The target was the bacterial copper resistance protein CopC.

Target sequence: MKSLTPTTLAMLAMLVPATAHSPLETSVPADGDELTAVPEAIDMTFAAPARVMKVEMIHTNGDASHTVTVDIPTRDEIETISLTPDFMGAGAYQVDWRALSEDGHVITGTFSFTVTGE

Starting nanobody, numbered sequentially along the chain: EVQLVESGGGLVQPGGSLRLSCAASGFTFSSYNMGWFRQAPGQEREFVALIFVLLDATDYSDSARGRFTISRDNAKNTVYLQMNSLKPEDTGVYFCAAAGPDLGPDPEFMEYWGQGTQVTVSS

A model of the two together, with the target as the first chain:
């Protein structure tokens, strides 16, 4: 007679609902990727059109760290952009980016990947 | 009280150069995007250049790109506009302006404005 029951402990599931709205939808390499060779390019896809203003790539290998400002191939509002910086071999890479959204606000972000072989 | 005080304007011949300065006070300078706008008689105020809070991020109008360079010195609370290869079309009143760090170059986003400095490019 009491087989039961619903369960509603749900609260949680929740989900970080919020989390969701990163202005950078995807990147290649993706954040946290581990690669065995330097990639051919860095591809970024935004959730909505944006005008990329600056991209810096920071490479760390052992005690050495180098920052490069990456050439931005267009000043247009775009959803997808492909960047071809001179990669510096094995190590950890962090990409910091800044863009203007369609409504004129600054959006920023970062993602990282590592390269274990040259 | 917030103040933005421009200086460095003047009369210059075509092809010449000027450097504008804007001394800022009354707010946390290093937390604001700083910019330059200009207005010719009978025209709307137009964007020239913006330098963002983080170093080396800049935006320019098409007419300024390649000829003008914006820079800032946070230790002196001062923003600069180096103007090279000046043309008669560059004539106007140049205004310094400030916006919050998450706002781009739209003049409606500017929270503070200076009174302007006249630049006249004429033979």
């Amino acid at each position: 007679m009491k087989s039961l029951t619903p369960t509603t402990l749900a609260m949680l599931a929740m989900l970080v609902p919020a989390t969701a709205h990163s202005p950078l939808e995807t990147s290649v390499p993706a954040d946290g990727d581990e690669l065995t060779a330097v990639p051919e390019a860095i591809d970024m896809t935004f959730a909505a059109p944006a005008r990329v203003m600056k991209v810096e790539m920071i490479h760390t290998n052992g005690d050495a760290s180098h920052t490069v400002t990456v050439d931005i191939p267009t000043r247009d509002e775009i959803e997808t952009i492909s960047l071809t910086p001179d990669f510096m071999g094995a190590g950890a890479y962090q990409v910091d980016w800044r863009a203007l959204s369609e409504d004129g606000h600054v959006i920023t972000g970062t993602f990282s990947f590592t390269v274990t072989g040259e | 009280e917030v103040q933005l005080v421009e200086s460095g304007g003047g009369l210059v011949q075509p092809g010449g150069s000027l450097r504008l300065s804007c001394a800022a006070s009354g707010f946390t300078f290093s937390s604001y995007n700083m910019g330059w706008f200009r207005q010719a008689p009978g025209q709307e105020r137009e964007f020239v250049a913006l330098i963002f809070v983080l170093l080396d991020a800049t935006d320019y109008s098409d007419s300024a790109r390649g000829r003008f360079t914006i820079s800032r010195d946070n230790a002196k609370n001062t923003v600069y506009l180096q103007m090279n290869s000046l043309k008669p079309e560059d004539t106007g009143v140049y205004f310094c302006a400030a916006a919050g760090p998450d706002l781009g170059p739209d003049p409606e986003f500017m929270e503070y404005w200076g009174q302007g400095t006249q630049v006249t490019v004429s033979s």

All structures and effects on binding were computed rather than measured.

## Variant 1: L55I

Introduced into the binder's CDR2, L55I was predicted to be a large improvement for binding. The leucine had made a backbone hydrogen bond to target K54, whereas the isoleucine packed against M53, R98 and V106 on the target's strands. Binder D56 now supplied a backbone bond to K54, and binder F52 gained contact with M53. The β-branched side chain probably fitted this largely nonpolar patch better. This variant became the working design.

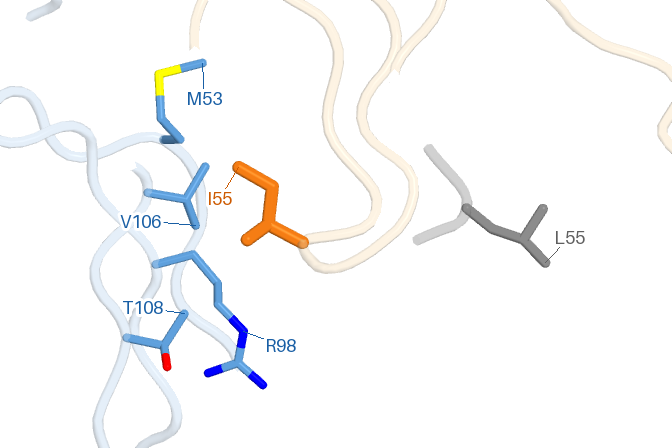
L55I near target M53, R98, V106 and T108, with the old binder laid onto the new pose, the old side chain in gray, the new one in orange and target residues in blue. Here and below, any dashes link polar atoms that lie close in one sampled model; some don't hold up in repeat predictions, and the text doesn't count them.

## Variant 2: D56K

In the D56K variant, the binder's predicted hold on the target was weaker. This CDR2 aspartate had formed both a backbone hydrogen bond and a salt bridge with target K54, and lysine kept only the backbone bond. Reversing the charge ended a like-charge pairing with target E56, but the attraction to K54 apparently mattered more. D56 was retained.

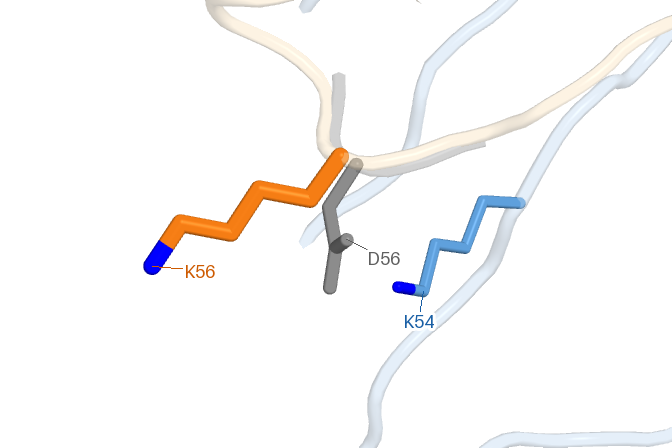
The D56K replacement beside target K54.

## Variant 3: I55V

On this prediction, I55V would make binding much weaker. Valine kept contact with target R98 and formed a backbone hydrogen bond to it, but no longer reached target M53 or V106. Since valine is also β-branched but one carbon smaller, branching alone seemed insufficient without the length to cover the patch. The working design kept I55.

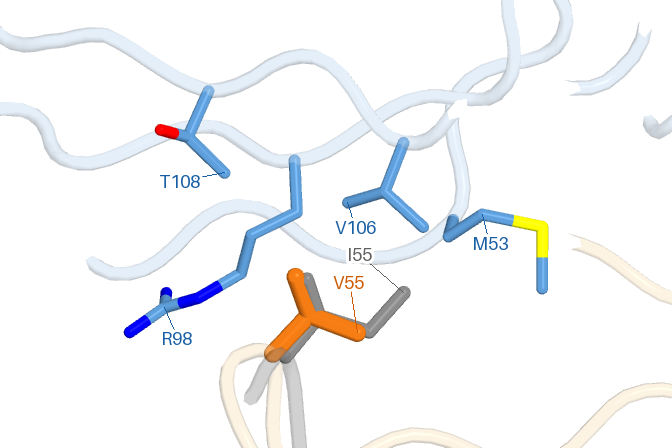
I55V with target M53, R98, V106 and T108.

## Variant 4: F109E

Introduced into CDR3, F109E was a large setback for predicted binding. The phenylalanine had rested against target G104, and with glutamate the complex could not be modelled reliably. A glycine leaves backbone exposed for a flat ring to cover, a role that a flexible, charged side chain probably filled poorly. The replacement was dropped.

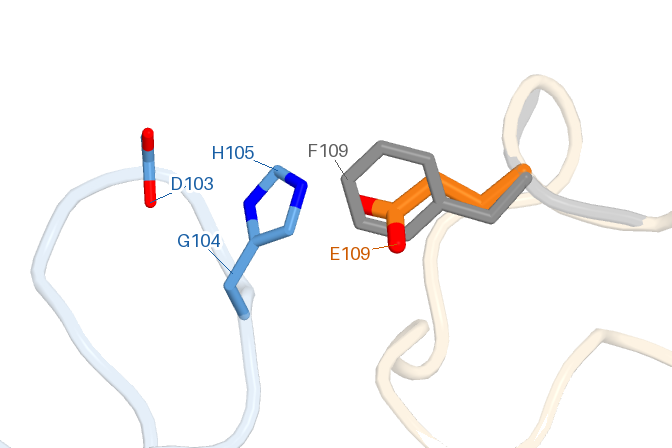
F109E near target D103, G104 and H105, with the variant laid onto the earlier design's pose.

## Variant 5: G104L

With G104L in CDR3, the binder's computed hold on the target was far weaker. Binder G104 had made a backbone-to-backbone hydrogen bond with the target's own G104, and the variant had no dependable placement. Glycine allows close approach and unusual backbone angles, either of which leucine may have prevented. The glycine stayed.

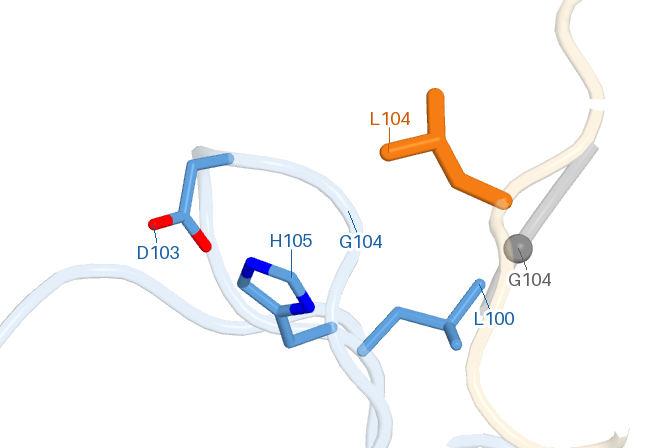
Binder G104L beside target L100, D103, G104 and H105.

## Variant 6: A57F

The prediction for A57F, in CDR2, was weaker binding. Alanine had only grazed target M53, and phenylalanine packed against it. Elsewhere, binder P105 gained contact with target L100 and binder F109 with target D103, but binder F52 lost L100 and binder D59 lost M53. The ring may have shifted its neighbours out of more useful contacts than it added. The variant was set aside.

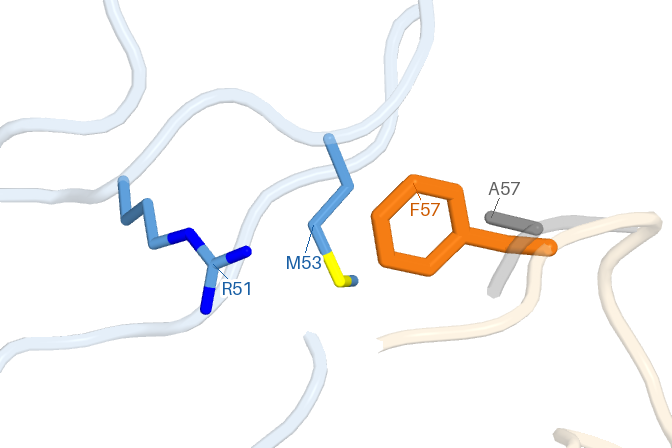
A57F next to target R51 and M53.

## Variant 7: L103W

Placed in CDR3, L103W was a predicted setback for binding. Leucine and tryptophan both lay against target H105, so the contacts did not explain the difference. The larger ring found no additional partner, and the working design kept L103.

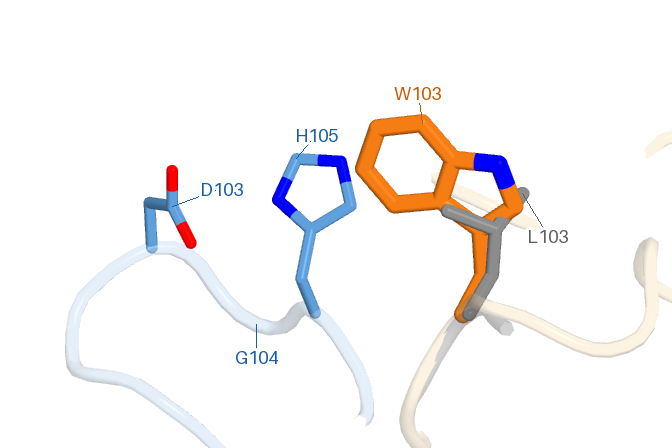
L103W alongside target D103, G104 and H105.

## Variant 8: D56Y

In the D56Y variant, the modelled hold on the target was much weaker. No reliable arrangement of the complex emerged, so the tyrosine's contacts could not be read. An uncharged ring could not reproduce the aspartate's salt bridge to target K54, which plausibly accounted for part of the loss. The replacement was not carried forward.

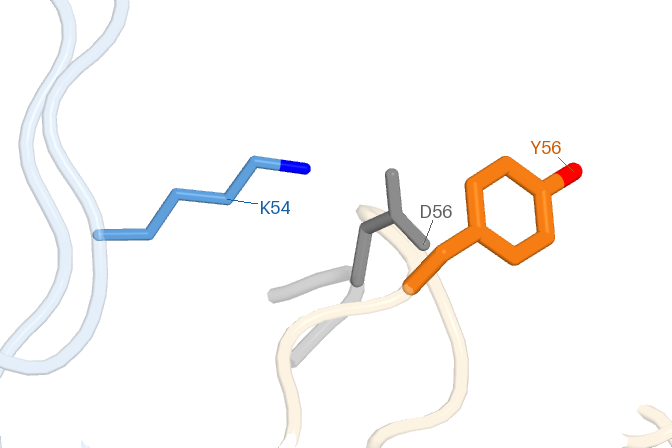
The D56Y replacement near target K54.

## Variant 9: I55D

On this prediction, I55D would weaken binding greatly. Isoleucine had packed against target M53, R98 and V106, whereas aspartate left the binder's position uncertain. Although an acid might seem a natural partner for R98, the result suggested that this site needed nonpolar bulk, and that a short, charged group was costly to bury beside methionine and valine. I55 remained.

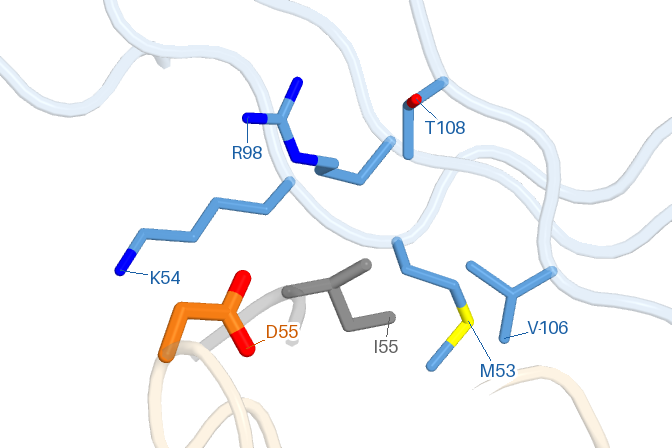
I55D among target M53, K54, R98 and V106, with the variant laid onto the earlier design's pose.

## Variant 10: D56W

Introduced into the working design, D56W was a setback for computed binding. Tryptophan only brushed target K54, giving up both the salt bridge and the backbone hydrogen bond, and binder F52 lost its contact with target M53. This again pointed to the value of the negative charge, though the contacts did not show why tryptophan cost less than the smaller tyrosine. The aspartate was kept.

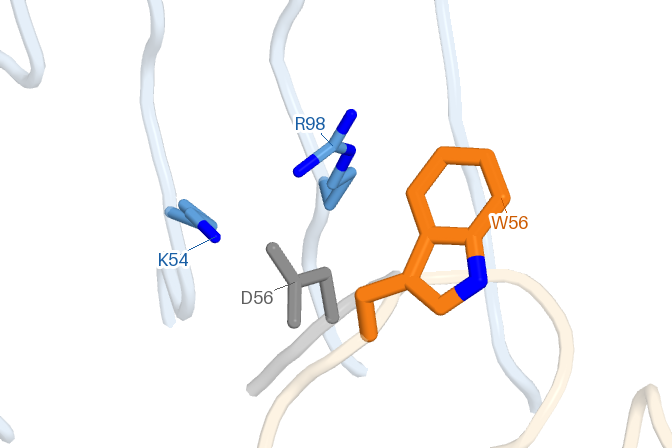
D56W with target K54 and R98.

## Variant 11: D59G

In the D59G variant, the binder's hold was predicted to be far weaker. This CDR2 aspartate had formed a salt bridge with target R51 and leaned on target M53, and with glycine no trustworthy complex was obtained. Losing those side-chain contacts was a likely cause, although added backbone flexibility could also have contributed. The working design was unchanged.

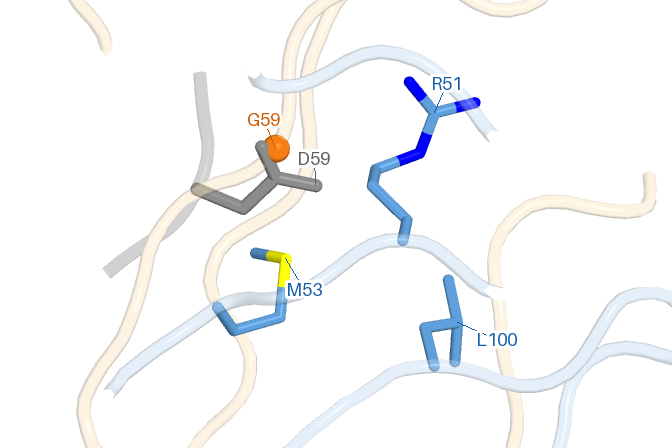
D59G near target R51, M53 and L100.

## Variant 12: L54I

By this prediction, L54I in CDR2 would make binding stronger. Leucine had made only glancing contact with target R98, while isoleucine settled against target V106. The neighbouring binder residue I55 also gained a backbone hydrogen bond to R98 and packing against target L100. As the two side chains are isomers, the benefit probably came from shape, which seated the loop more closely on the strands. This variant, carrying L54I and L55I, became the working design.

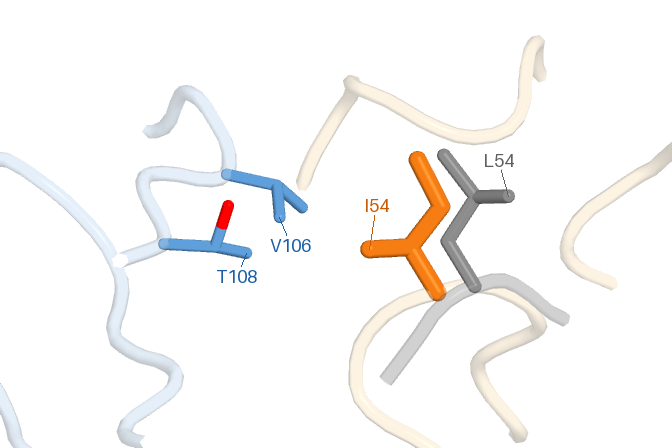
L54I beside target V106 and T108.

## Variant 13: P105M

Introduced into CDR3, P105M was a roughly neutral change for predicted binding. Proline had scarcely reached target L100, and methionine packed against it. The added contact may have been offset by exchanging a rigid residue for a flexible one. With no clear gain, P105 was retained.

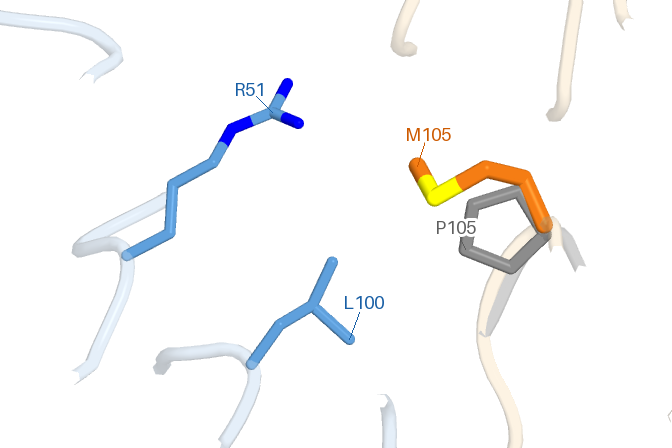
P105M with target R51 and L100.

## Variant 14: G104L with I54 present

When G104L was made in the updated working design, the expected hold on the target was again far weaker. The binder's glycine had still been bonded to the backbone of target G104, and leucine again left the complex without a reliable model. The change in CDR2 had apparently not eased the need for glycine in CDR3. The variant was discarded.

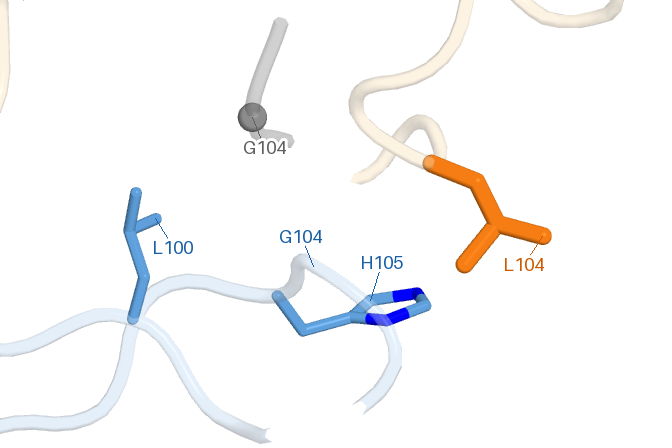
Binder G104L near target L100, G104 and H105, with the variant laid onto the earlier design's pose.

## Variant 15: D59A

On this prediction, D59A would make binding much weaker. Alanine lacked the carboxylate that had paired with target R51 and offered less to pack against target M53, and the binder could not be placed with confidence. Because alanine does not loosen a backbone as glycine does, the two replacements together implicated the missing aspartate side chain more than flexibility. D59 stayed.

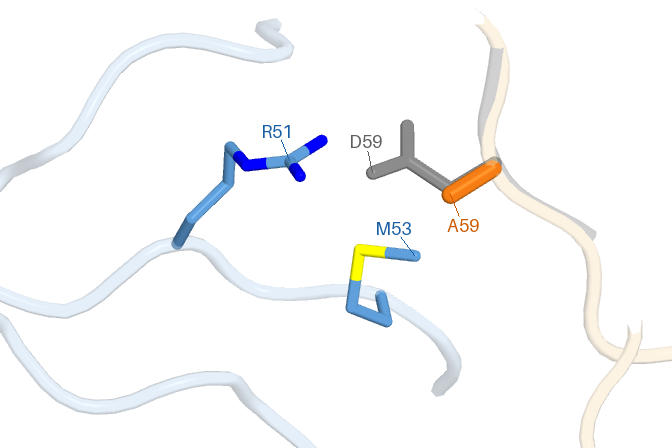
D59A beside target R51 and M53, with the variant laid onto the earlier design's pose.

## Variant 16: I55M

Introduced into this binder, I55M was a large setback for modelled binding. Isoleucine had packed against target M53, R98, L100 and V106, with a backbone hydrogen bond to R98. Methionine instead lay against target K54, E56 and D96, with a backbone bond to K54.

The surrounding contacts shifted too. Binder I54 gained a backbone bond to target R98 but lost target V106, and binder A57 gained contact with target K54. Binder F52 lost target M53, and binder D56 lost its backbone bond to K54. The longer, unbranched side chain seemed to have traded a well-fitting nonpolar site for charged neighbours that suited it less. I55 was kept.

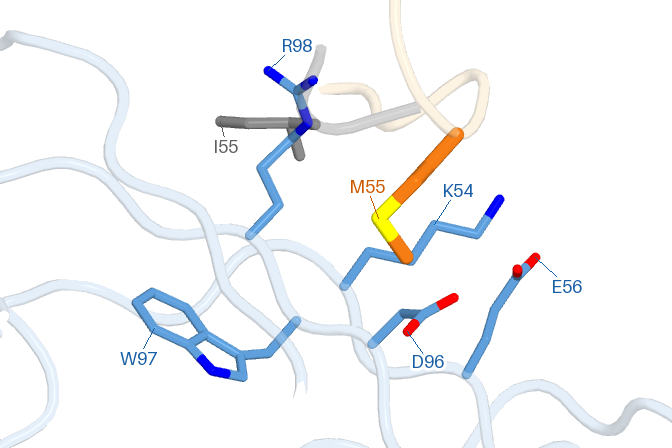
I55M near target K54, E56, D96 and R98, with the old binder laid onto the new pose.

## The best design and what CopC favored

The best design overall was variant 12, which combined L54I and L55I. It was predicted to bind far better than the starting nanobody, and its interface was modelled with confidence.

Final sequence: EVQLVESGGGLVQPGGSLRLSCAASGFTFSSYNMGWFRQAPGQEREFVALIFVIIDATDYSDSARGRFTISRDNAKNTVYLQMNSLKPEDTGVYFCAAAGPDLGPDPEFMEYWGQGTQVTVSS

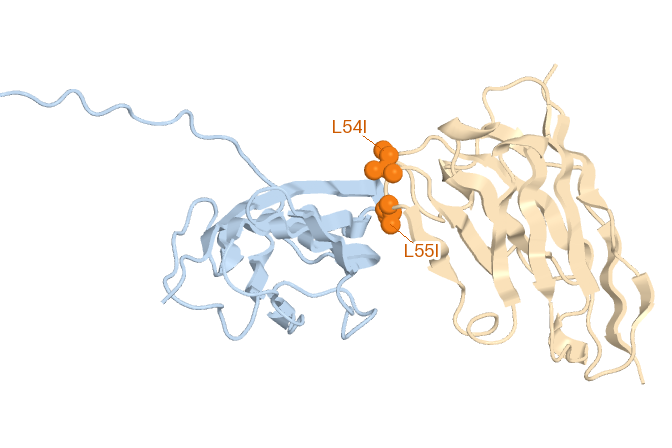
The whole final complex, with the target in pale blue, the binder in pale orange and the side chains changed by L54I and L55I as orange spheres.

The predictions favored a closely fitted hydrophobic group in CDR2, with binder F52, I54 and I55 covering the patch formed by target M53, R98, L100 and V106. Shape appeared to count as much as hydrophobicity. Isoleucine did better than leucine at position 54, and far better than leucine, valine, methionine or aspartate at position 55.

Beside that patch, the predictions favored acidic side chains facing the target's basic ones: binder D56 with target K54, and binder D59 with target R51. Every replacement tried at either aspartate lowered predicted binding.

In CDR3, the favored arrangement had binder D102 and G104 bonded backbone to backbone with target V106 and G104, respectively. Binder L103 rested on target H105, and the ring of binder F109 covered target G104 and H105. Binder F52 and D102 were never varied, so their side-chain preferences remained open, as did that of framework R65, which sat near the like-charged target R51 and R75.

On these predictions, the binder changes to avoid were a different shape or a charge at 55, loss of the acid at 56 or 59, a bulky residue in place of glycine at 104, and an acid in place of the ring at 109. Extra bulk for its own sake was not favored either: large aromatics at 57 and 103 weakened predicted binding, and methionine at 105 added contact without a clear benefit.